A small helical binder for a bacterial response regulator

The binder covers a surface of this bacterial response regulator made of a largely nonpolar helix near the start of the chain, the loops around it, and a neighboring helix bearing several lysines.

The target sequence is: MTEKVKILLVEDEAITAMMLESELQDMGYQVYNPIATGEAAVKAGKKYRFDVVLMDIRLAGKMNGIEAAKKILSYYQVPIIFMTGYSEHHIKVQAQALGAAAYLVKPIDSTEIKLIIDGLFGEK

The starting binder, 91 residues long, is: HEEEEEEEEEERRRRRRRRRNERLKEKVLRNLTPKEKEFLRRYNELFRRPQEEDDEDEEEIEMELQELIRRNRGAFKEVMKLIKAFLKENQ

In silico complex, binder last:
């Protein structure tokens, strides 16, 4: 009865993005076309309402994932799961200051994402 | 002490995931024709193309990606088929 959880996936490596999209779709989520830049992520977040955002911190283009998340959150509140290639305390503190739902170190395990989303929405 | 063990286990899990992802990329590339590889190269160039936040070009790039996929539907389907087959086999 409930509509599928709508995910914005922001990942700048094409095959990785396609793989994550496929895994998440197999879990029953609706995944918007993957995006590689913070600028495009902000535009998509402004145009559509997502239930959760998966956001790589380092992206193609000039805008990083922290900056993109700040702009998306200025339009509406949405849980953001950050993904990073490097675990650094400074970056984790910035993510926490934005109220991030989680902060994950790449490469990402899609089962970790499912656990977080289940916690956010009380999935069966 | 227990925190150290948890971090070591998480790092081992990340290494396994990294190896799996590398195998996926290798399998996809190994099983594509040269024409299909060129499609993937072109896709990645457009996918990663930088743009300014205030730029209206974002819709143009999305249209170019969709047109590239449309003109290369077979190659796109083959890439997705290889990824899905890999995920089924390498849970």
């Amino acid at each position: 009865m409930t509509e599928k959880v709508k995910i914005l996936l922001v990942e700048d490596e094409a095959i990785t993005a396609m793989m994550l999209e496929s895994e998440l779709q197999d879990m029953g989520y609706q995944v918007y076309n993957p995006i590689a830049t913070g600028e495009a992520a902000v535009k998509a977040g402004k145009k559509y309402r997502f239930d959760v955002v998966l956001m790589d911190i380092r992206l193609a283009g000039k805008m990083n994932g922290i900056e993109a998340a700040k702009k998306i959150l200025s339009y509406y509140q949405v849980p953001i799961i950050f993904m990073t290639g490097y675990s650094e305390h400074h970056i984790k503190v910035q993510a926490q200051a934005l109220g991030a739902a989680a902060y994950l170190v790449k490469p990402i395990d899609s089962t970790e994402i499912k656990l977080i989303i289940d916690g956010l929405f009380g999935e069966k | 002490h227990e925190e150290e063990e948890e971090e070591e286990e998480e790092e081992r899990r990340r290494r396994r995931r990294r190896r799996r992802n590398e195998r996926l990329k290798e399998k996809v590339l190994r099983n594509l024709t040269p024409k299909e590889k060129e499609f993937l190269r072109r896709y990645n160039e457009l996918f990663r193309r930088p743009q300014e936040e205030d730029d209206e070009d974002e819709e143009e790039i999305e249209m170019e990606l969709q047109e590239l996929i449309r003109r290369n539907r077979g190659a796109f389907k083959e890439v997705m088929k290889l990824i899905k087959a890999f995920l089924k086999e390498n849970q």

Nothing here is measured in a laboratory: the structures are predictions, and each effect is judged from the modelled interface. Every trial makes one replacement in the reference, the best design so far, which at first is the starting binder.

Trial 1, L40Y, is predicted to bind worse. Leu40, in the binder's second helix, rests against the target's Ile15. Tyrosine keeps that contact and also reaches the target's Ala14, while some contacts elsewhere are lost. A larger ring with a polar tip may fit this nonpolar spot less comfortably than leucine.

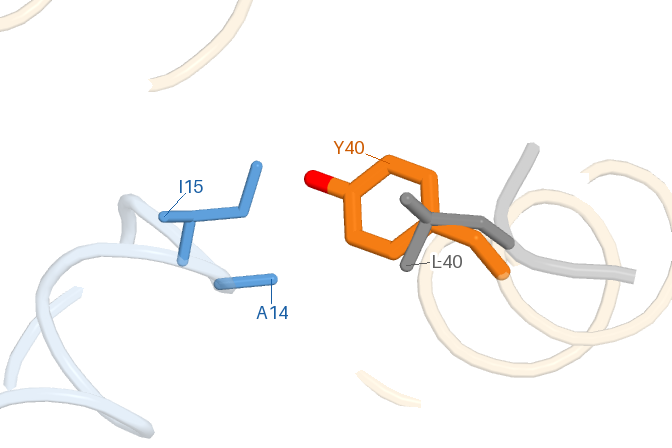
L40Y beside the target's Ala14 and Ile15, with the old side chain gray, the new one orange and target residues blue. These views use one predicted model apiece and draw its polar contacts as dashes; the text goes by what most predictions agree on, which may be fewer bonds.

In trial 2, R20F leaves predicted binding about the same. Arg20, in the binder's first helix, forms a salt bridge with the target's Glu23. Phenylalanine gives this up and only grazes the target's Met19, so the charge pair seems dispensable.

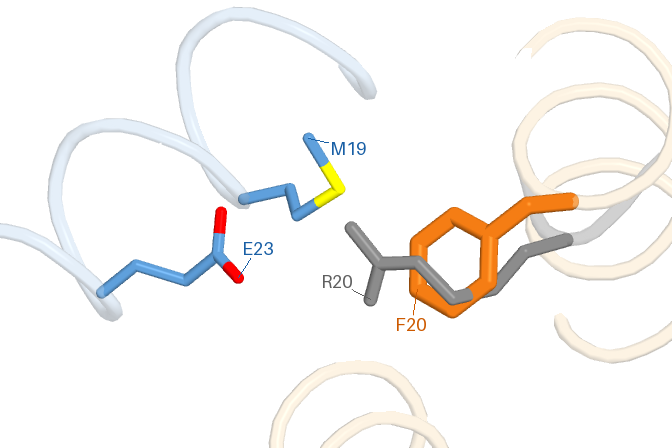
R20F with the target's Met19 and Glu23.

Trial 3, D55Y, brings no clear predicted change. Asp55, in the binder's third helix, has a backbone hydrogen bond with the target's Lys43. Tyrosine loses it and merely brushes the target's Lys43 and Lys46, apparently at little cost.

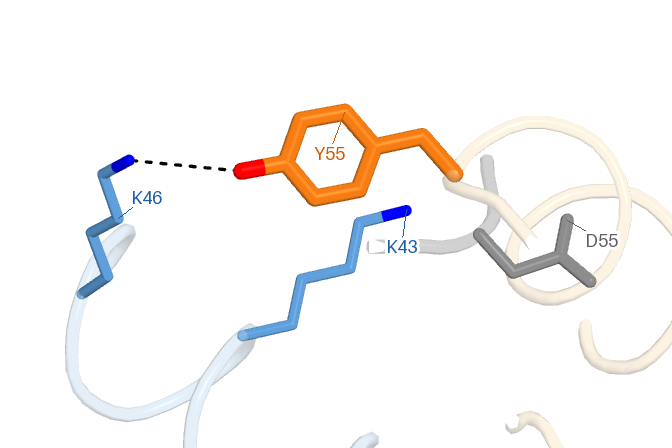
D55Y with the target's Lys43 and Lys46.

With E53I in trial 4, predicted binding again holds level. Glu53, in a binder loop, lies against the target's Met63 and Lys71 and forms a salt bridge with the lysine. Isoleucine makes no lasting contact with the target, which suggests that this design can do without the loop's attachment there.

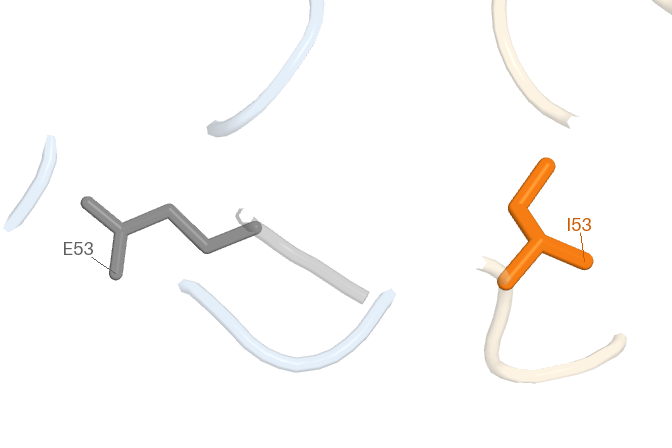
E53I, with the old binder laid onto the new pose and no target residue near enough to draw.

Trial 5, D55L, is predicted to bind about as well as the reference. Like tyrosine, leucine loses the backbone hydrogen bond and only skims the target's Lys43. The binder's Glu53 also lets go of the target's Met63 and Lys71, another sign that this edge tolerates rearrangement.

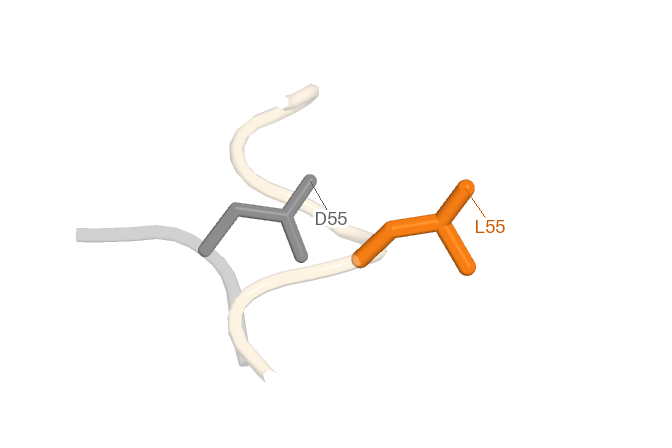
D55L, with the old binder laid onto the new pose and no target residue near enough to draw.

Trial 6, F47L, gives a large predicted loss. Phe47, in the binder's second helix, sits among the target's Asp12, Ala14, Pro34, Ile35 and Ala36. Leucine retains all of these but Asp12 and is still hydrophobic, so the likely problem is shape: it cannot fill the site as a broad, flat ring does.

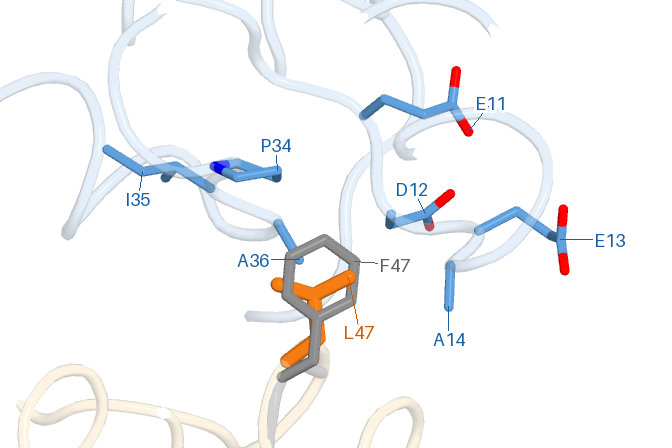
F47L with the target's Glu11 to Ala14 and Pro34 to Ala36.

In trial 7, M80A is predicted to weaken binding. Met80, in the binder's fourth helix, leans on the target's Met18, whereas alanine is too short to keep a steady hold. The loss probably reflects nonpolar surface left uncovered, though a few contacts elsewhere disappear too.

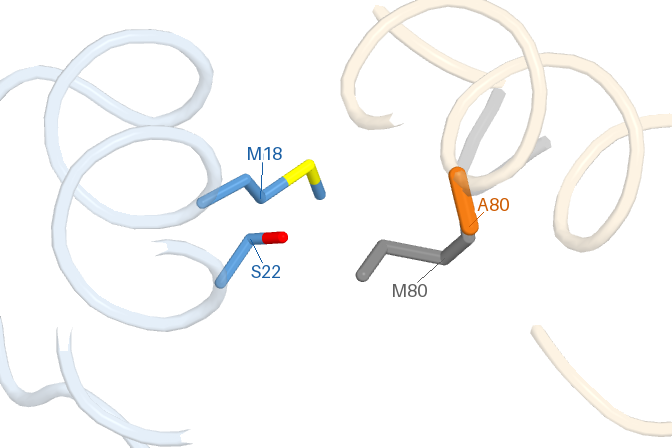
M80A with the target's Met18 and Ser22.

Trial 8, R14M, makes little difference to predicted binding. The binder's Arg14, in the first helix, lies across the target's Val105 and Pro107, and methionine keeps only Val105. Both partners are nonpolar, so arginine's charge may contribute little here.

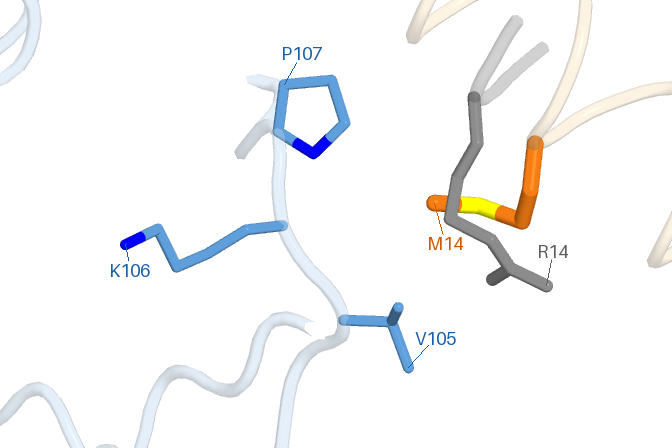
R14M with the target's Val105, Lys106 and Pro107.

R18T, in trial 9, is also neutral in the prediction. One turn along the same helix, the binder's Arg18 rests on the target's Pro107. The shorter threonine hardly reaches it and the other contacts stay as they are, suggesting that this one carries little weight.

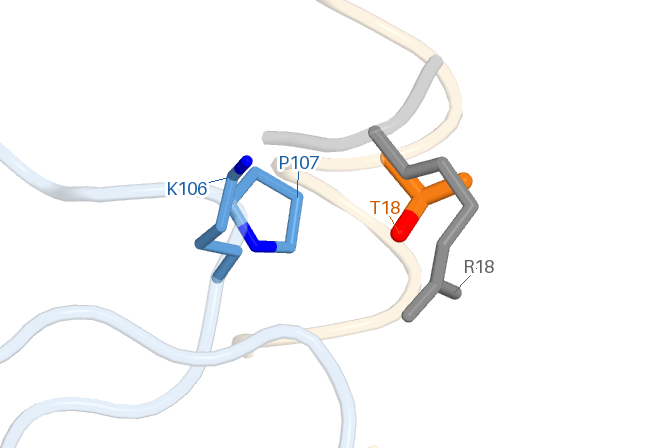
R18T with the target's Lys106 and Pro107.

Trial 10, N21H, is predicted to strengthen binding. Asn21, in the binder's first helix, makes only glancing contact with the target's Met19 and Pro107. Histidine settles against both, and also touches and hydrogen bonds to the target's Thr16. A ring with polar nitrogens plausibly suits a site that mixes nonpolar surface with a hydroxyl group. Elsewhere the binder's Leu29, Leu40 and Asn44 gain contacts along the target's first helix, while its Arg17 and Leu24 lose some. This design becomes the reference.

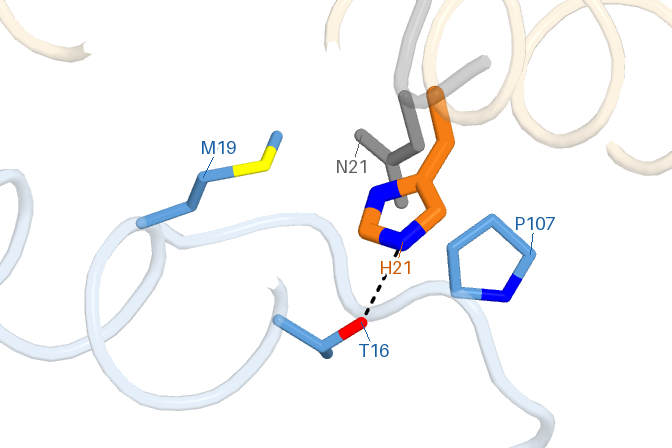
N21H with the target's Thr16, Met19 and Pro107.

Trial 11, E53R, comes out as a predicted loss. The binder's Glu53 still pairs with the target's Lys71 in the reference, and arginine finds no stable partner. Isoleucine gave up that salt bridge harmlessly, albeit in the earlier reference, so the cost may come from putting a positive charge near the lysine. The binder's His21 also loses some of its contact with the target's Thr16.

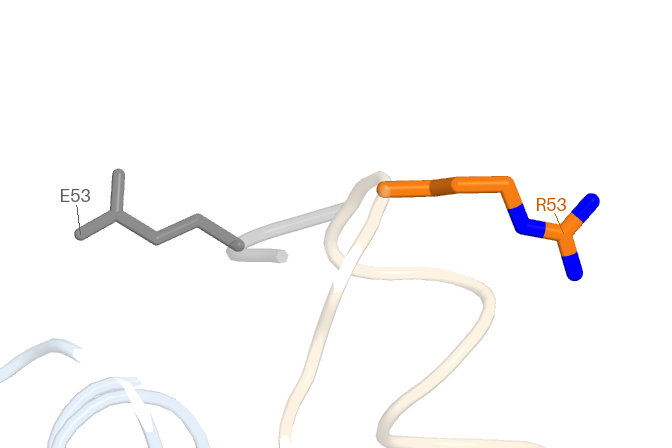
E53R, with the old binder laid onto the new pose and no target residue near enough to draw.

In trial 12, F47N is predicted to diminish binding. The binder's Phe47 fills its usual site, now touching the target's Glu11 too, while asparagine makes only faint contact with the target's Pro34, Ala36 and Thr37. A small polar side chain presumably leaves most of the site empty.

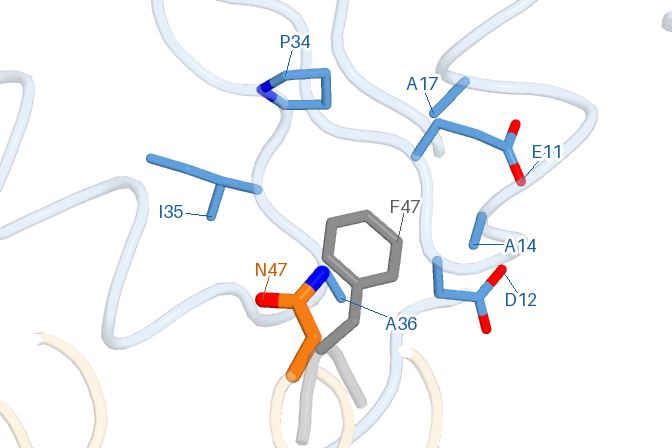
F47N with target residues including Asp12, Ala14 and Pro34 to Ala36.

Trial 13, Q51G, is predicted to boost binding. Gln51, in the loop after the binder's second helix, just brushes the target's Thr37, Glu39 and Ala40, and glycine retains only a slight touch on Glu39. The gain seems indirect, with the smaller, more flexible residue perhaps letting the loop reseat. The binder's Pro50 now lies against the target's Thr37 and Gly61, and its Asp55 forms a salt bridge with the target's Lys46, although the Glu53 salt bridge is among the contacts lost. The reference now carries N21H/Q51G.

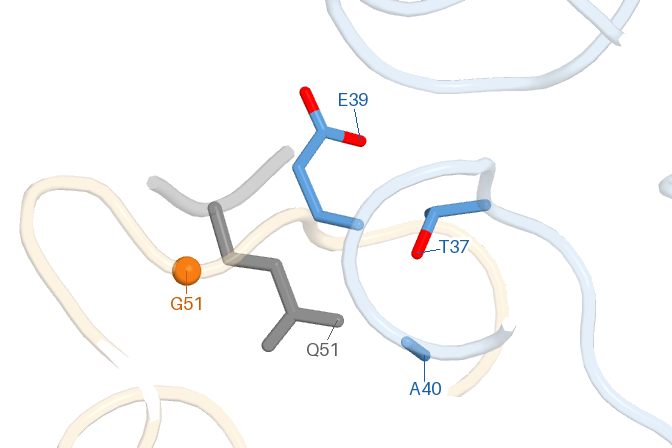
Q51G with the target's Thr37, Glu39 and Ala40.

Trial 14 tests F47N in this new reference, and it is again predicted to bind worse. Asparagine trades the ring's close fit for light contact with the target's Pro34 to Thr37, and the binder's Pro50 slips off Thr37. The altered loop evidently does not make up for the missing ring.

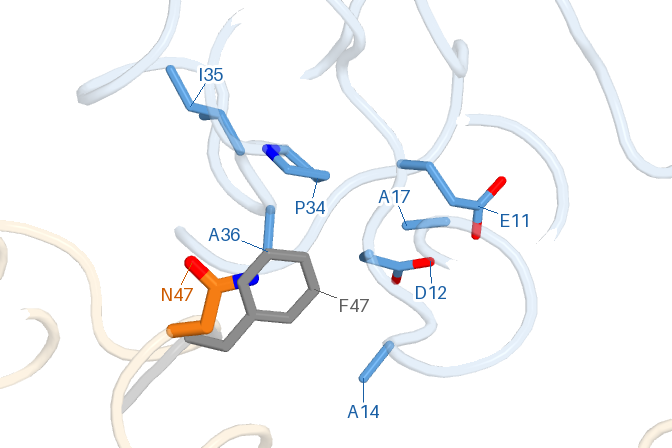
F47N in the N21H/Q51G design, with target residues including Asp12, Ala14 and Pro34 to Ala36.

Trial 15, N44F, is predicted to weaken binding sharply. Asn44, in the binder's second helix, sits against the target's Ala14, and phenylalanine extends to the target's Glu13 as well. Meanwhile the hydrogen bonds from the binder's Arg17 to the target's Pro107 backbone and from its His21 to the target's Thr16 vanish. The ring may be too bulky here, pushing the first helix of the binder out of position.

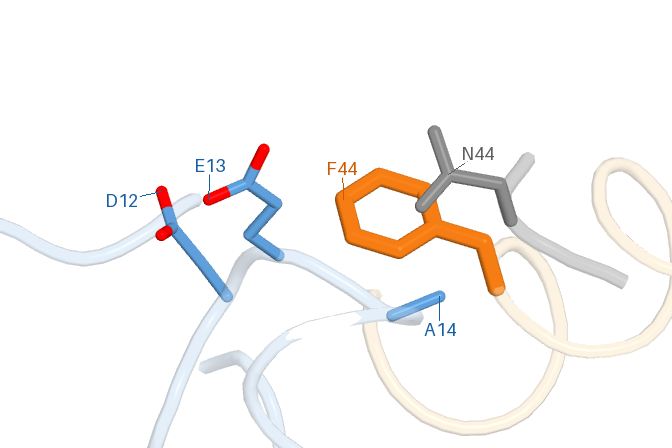
N44F with the target's Asp12, Glu13 and Ala14.

With R14F in trial 16, predicted binding is essentially unchanged. The binder's Arg14 touches only the target's Val105 in this reference, and phenylalanine adds Pro107 to no clear benefit. Together with the methionine result, this points to a permissive position.

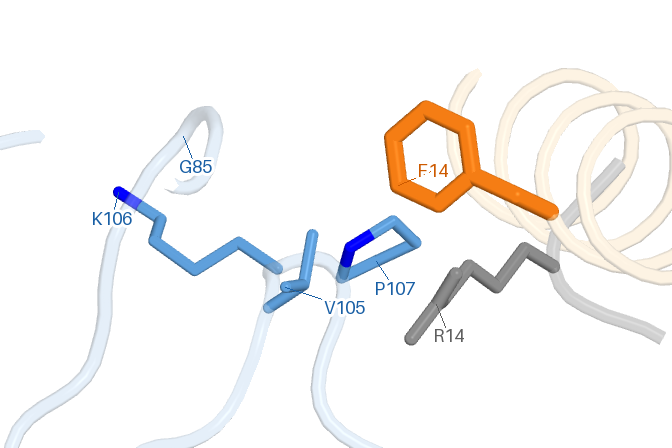
R14F with the target's Gly85, Val105, Lys106 and Pro107.

Trial 17, L40K, brings a steep predicted loss. Like the binder's Leu40, lysine lies against the target's Ile15, but it carries a charge to a hydrophobic spot, where shedding water is likely to be costly. The binder's Pro50 and Asp55 also lose their links to the target's Thr37 and Lys46. As with tyrosine, keeping the contact does not seem enough when the chemistry changes.

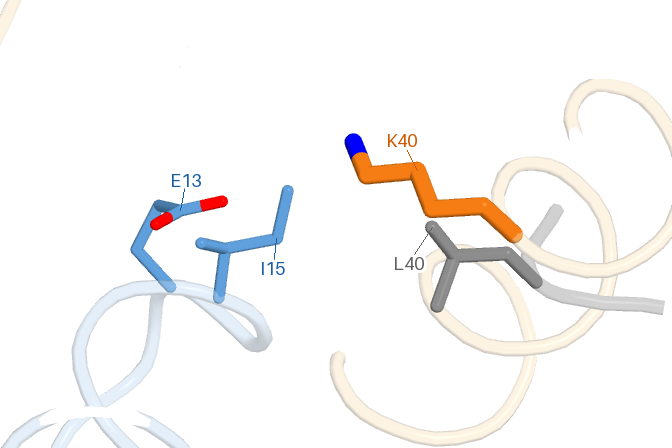
L40K with the target's Glu13 and Ile15.

In trial 18, F47H is predicted to bind far worse. Histidine touches the same target residues as the binder's Phe47 and adds a hydrogen bond to the backbone of the target's Glu11. Those local contacts do not explain the loss. The smaller, more polar ring may be a poor match for a site lined largely by alanine, proline and isoleucine, and the Pro50 and Asp55 links lost with L40K go here too.

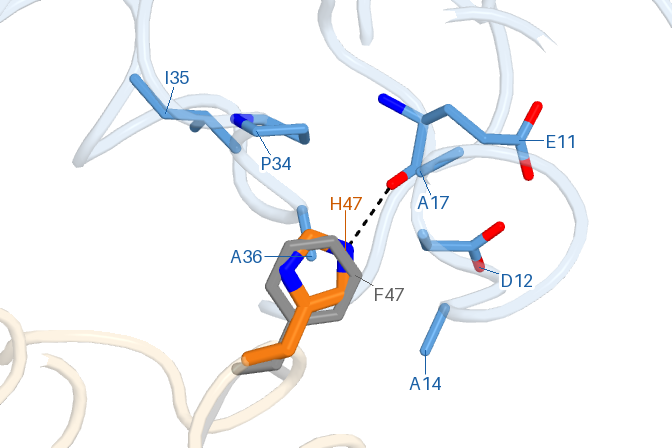
F47H with target residues including Glu11, Asp12, Ala14 and Pro34 to Ala36.

Trial 19, I83N, is predicted to diminish binding greatly. Ile83, in the binder's fourth helix, spans the target's Met18 and Met19, while asparagine keeps only Met19. An amide is probably a poor partner for these greasy side chains, and as with M80A, withdrawing from Met18 accompanies a predicted loss.

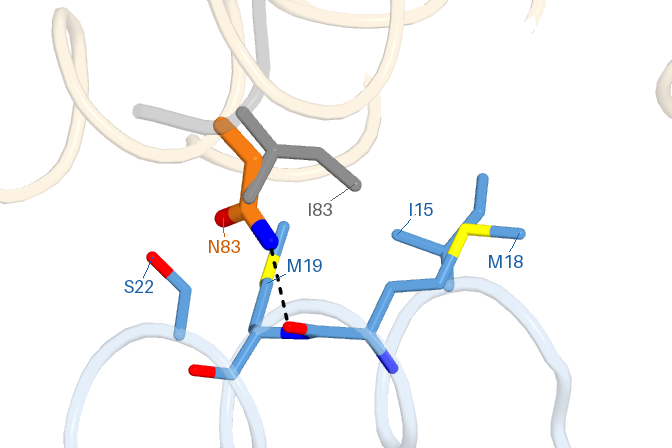
I83N with the target's Ile15, Met18, Met19 and Ser22.

The best design overall is N21H/Q51G, which is predicted to bind better than the starting binder and has a confidently modelled interface.

Its sequence is: HEEEEEEEEEERRRRRRRRRHERLKEKVLRNLTPKEKEFLRRYNELFRRPGEEDDEDEEEIEMELQELIRRNRGAFKEVMKLIKAFLKENQ

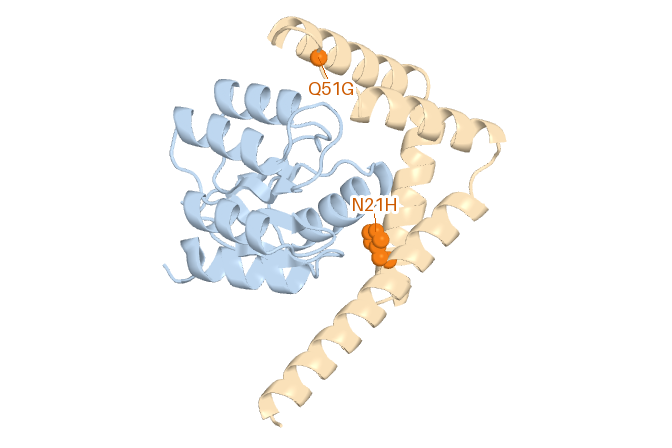
The final complex, with the target pale blue, the binder pale orange and the side chains that differ from the start as orange spheres.

The predictions favor a binder that covers the target's Ala14, Ile15, Met18 and Met19 and the adjoining Pro34 to Ala36 loop with well-fitted nonpolar side chains. On the binder, that means phenylalanine at 47, where leucine, asparagine and histidine all fall short, along with leucine at 40, methionine at 80 and isoleucine at 83. They also favor histidine at binder position 21, hydrogen bonded to the target's Thr16, and glycine at 51, which may help the loop settle. The salt bridge from the binder's Arg48 to the target's Asp12 persists in the final model, but no trial tests it.

Binder positions 14, 18, 20 and 55 look tolerant of the replacements tried, although Asp55 is varied only before it pairs with the target's Lys46. The predictions argue against a bulky ring at binder position 44, tyrosine or lysine at 40, a very short side chain at 80, a polar one at 83, and a positive charge at 53. Across this surface, matching size and polarity to each site appears to matter more than simply touching more of the target.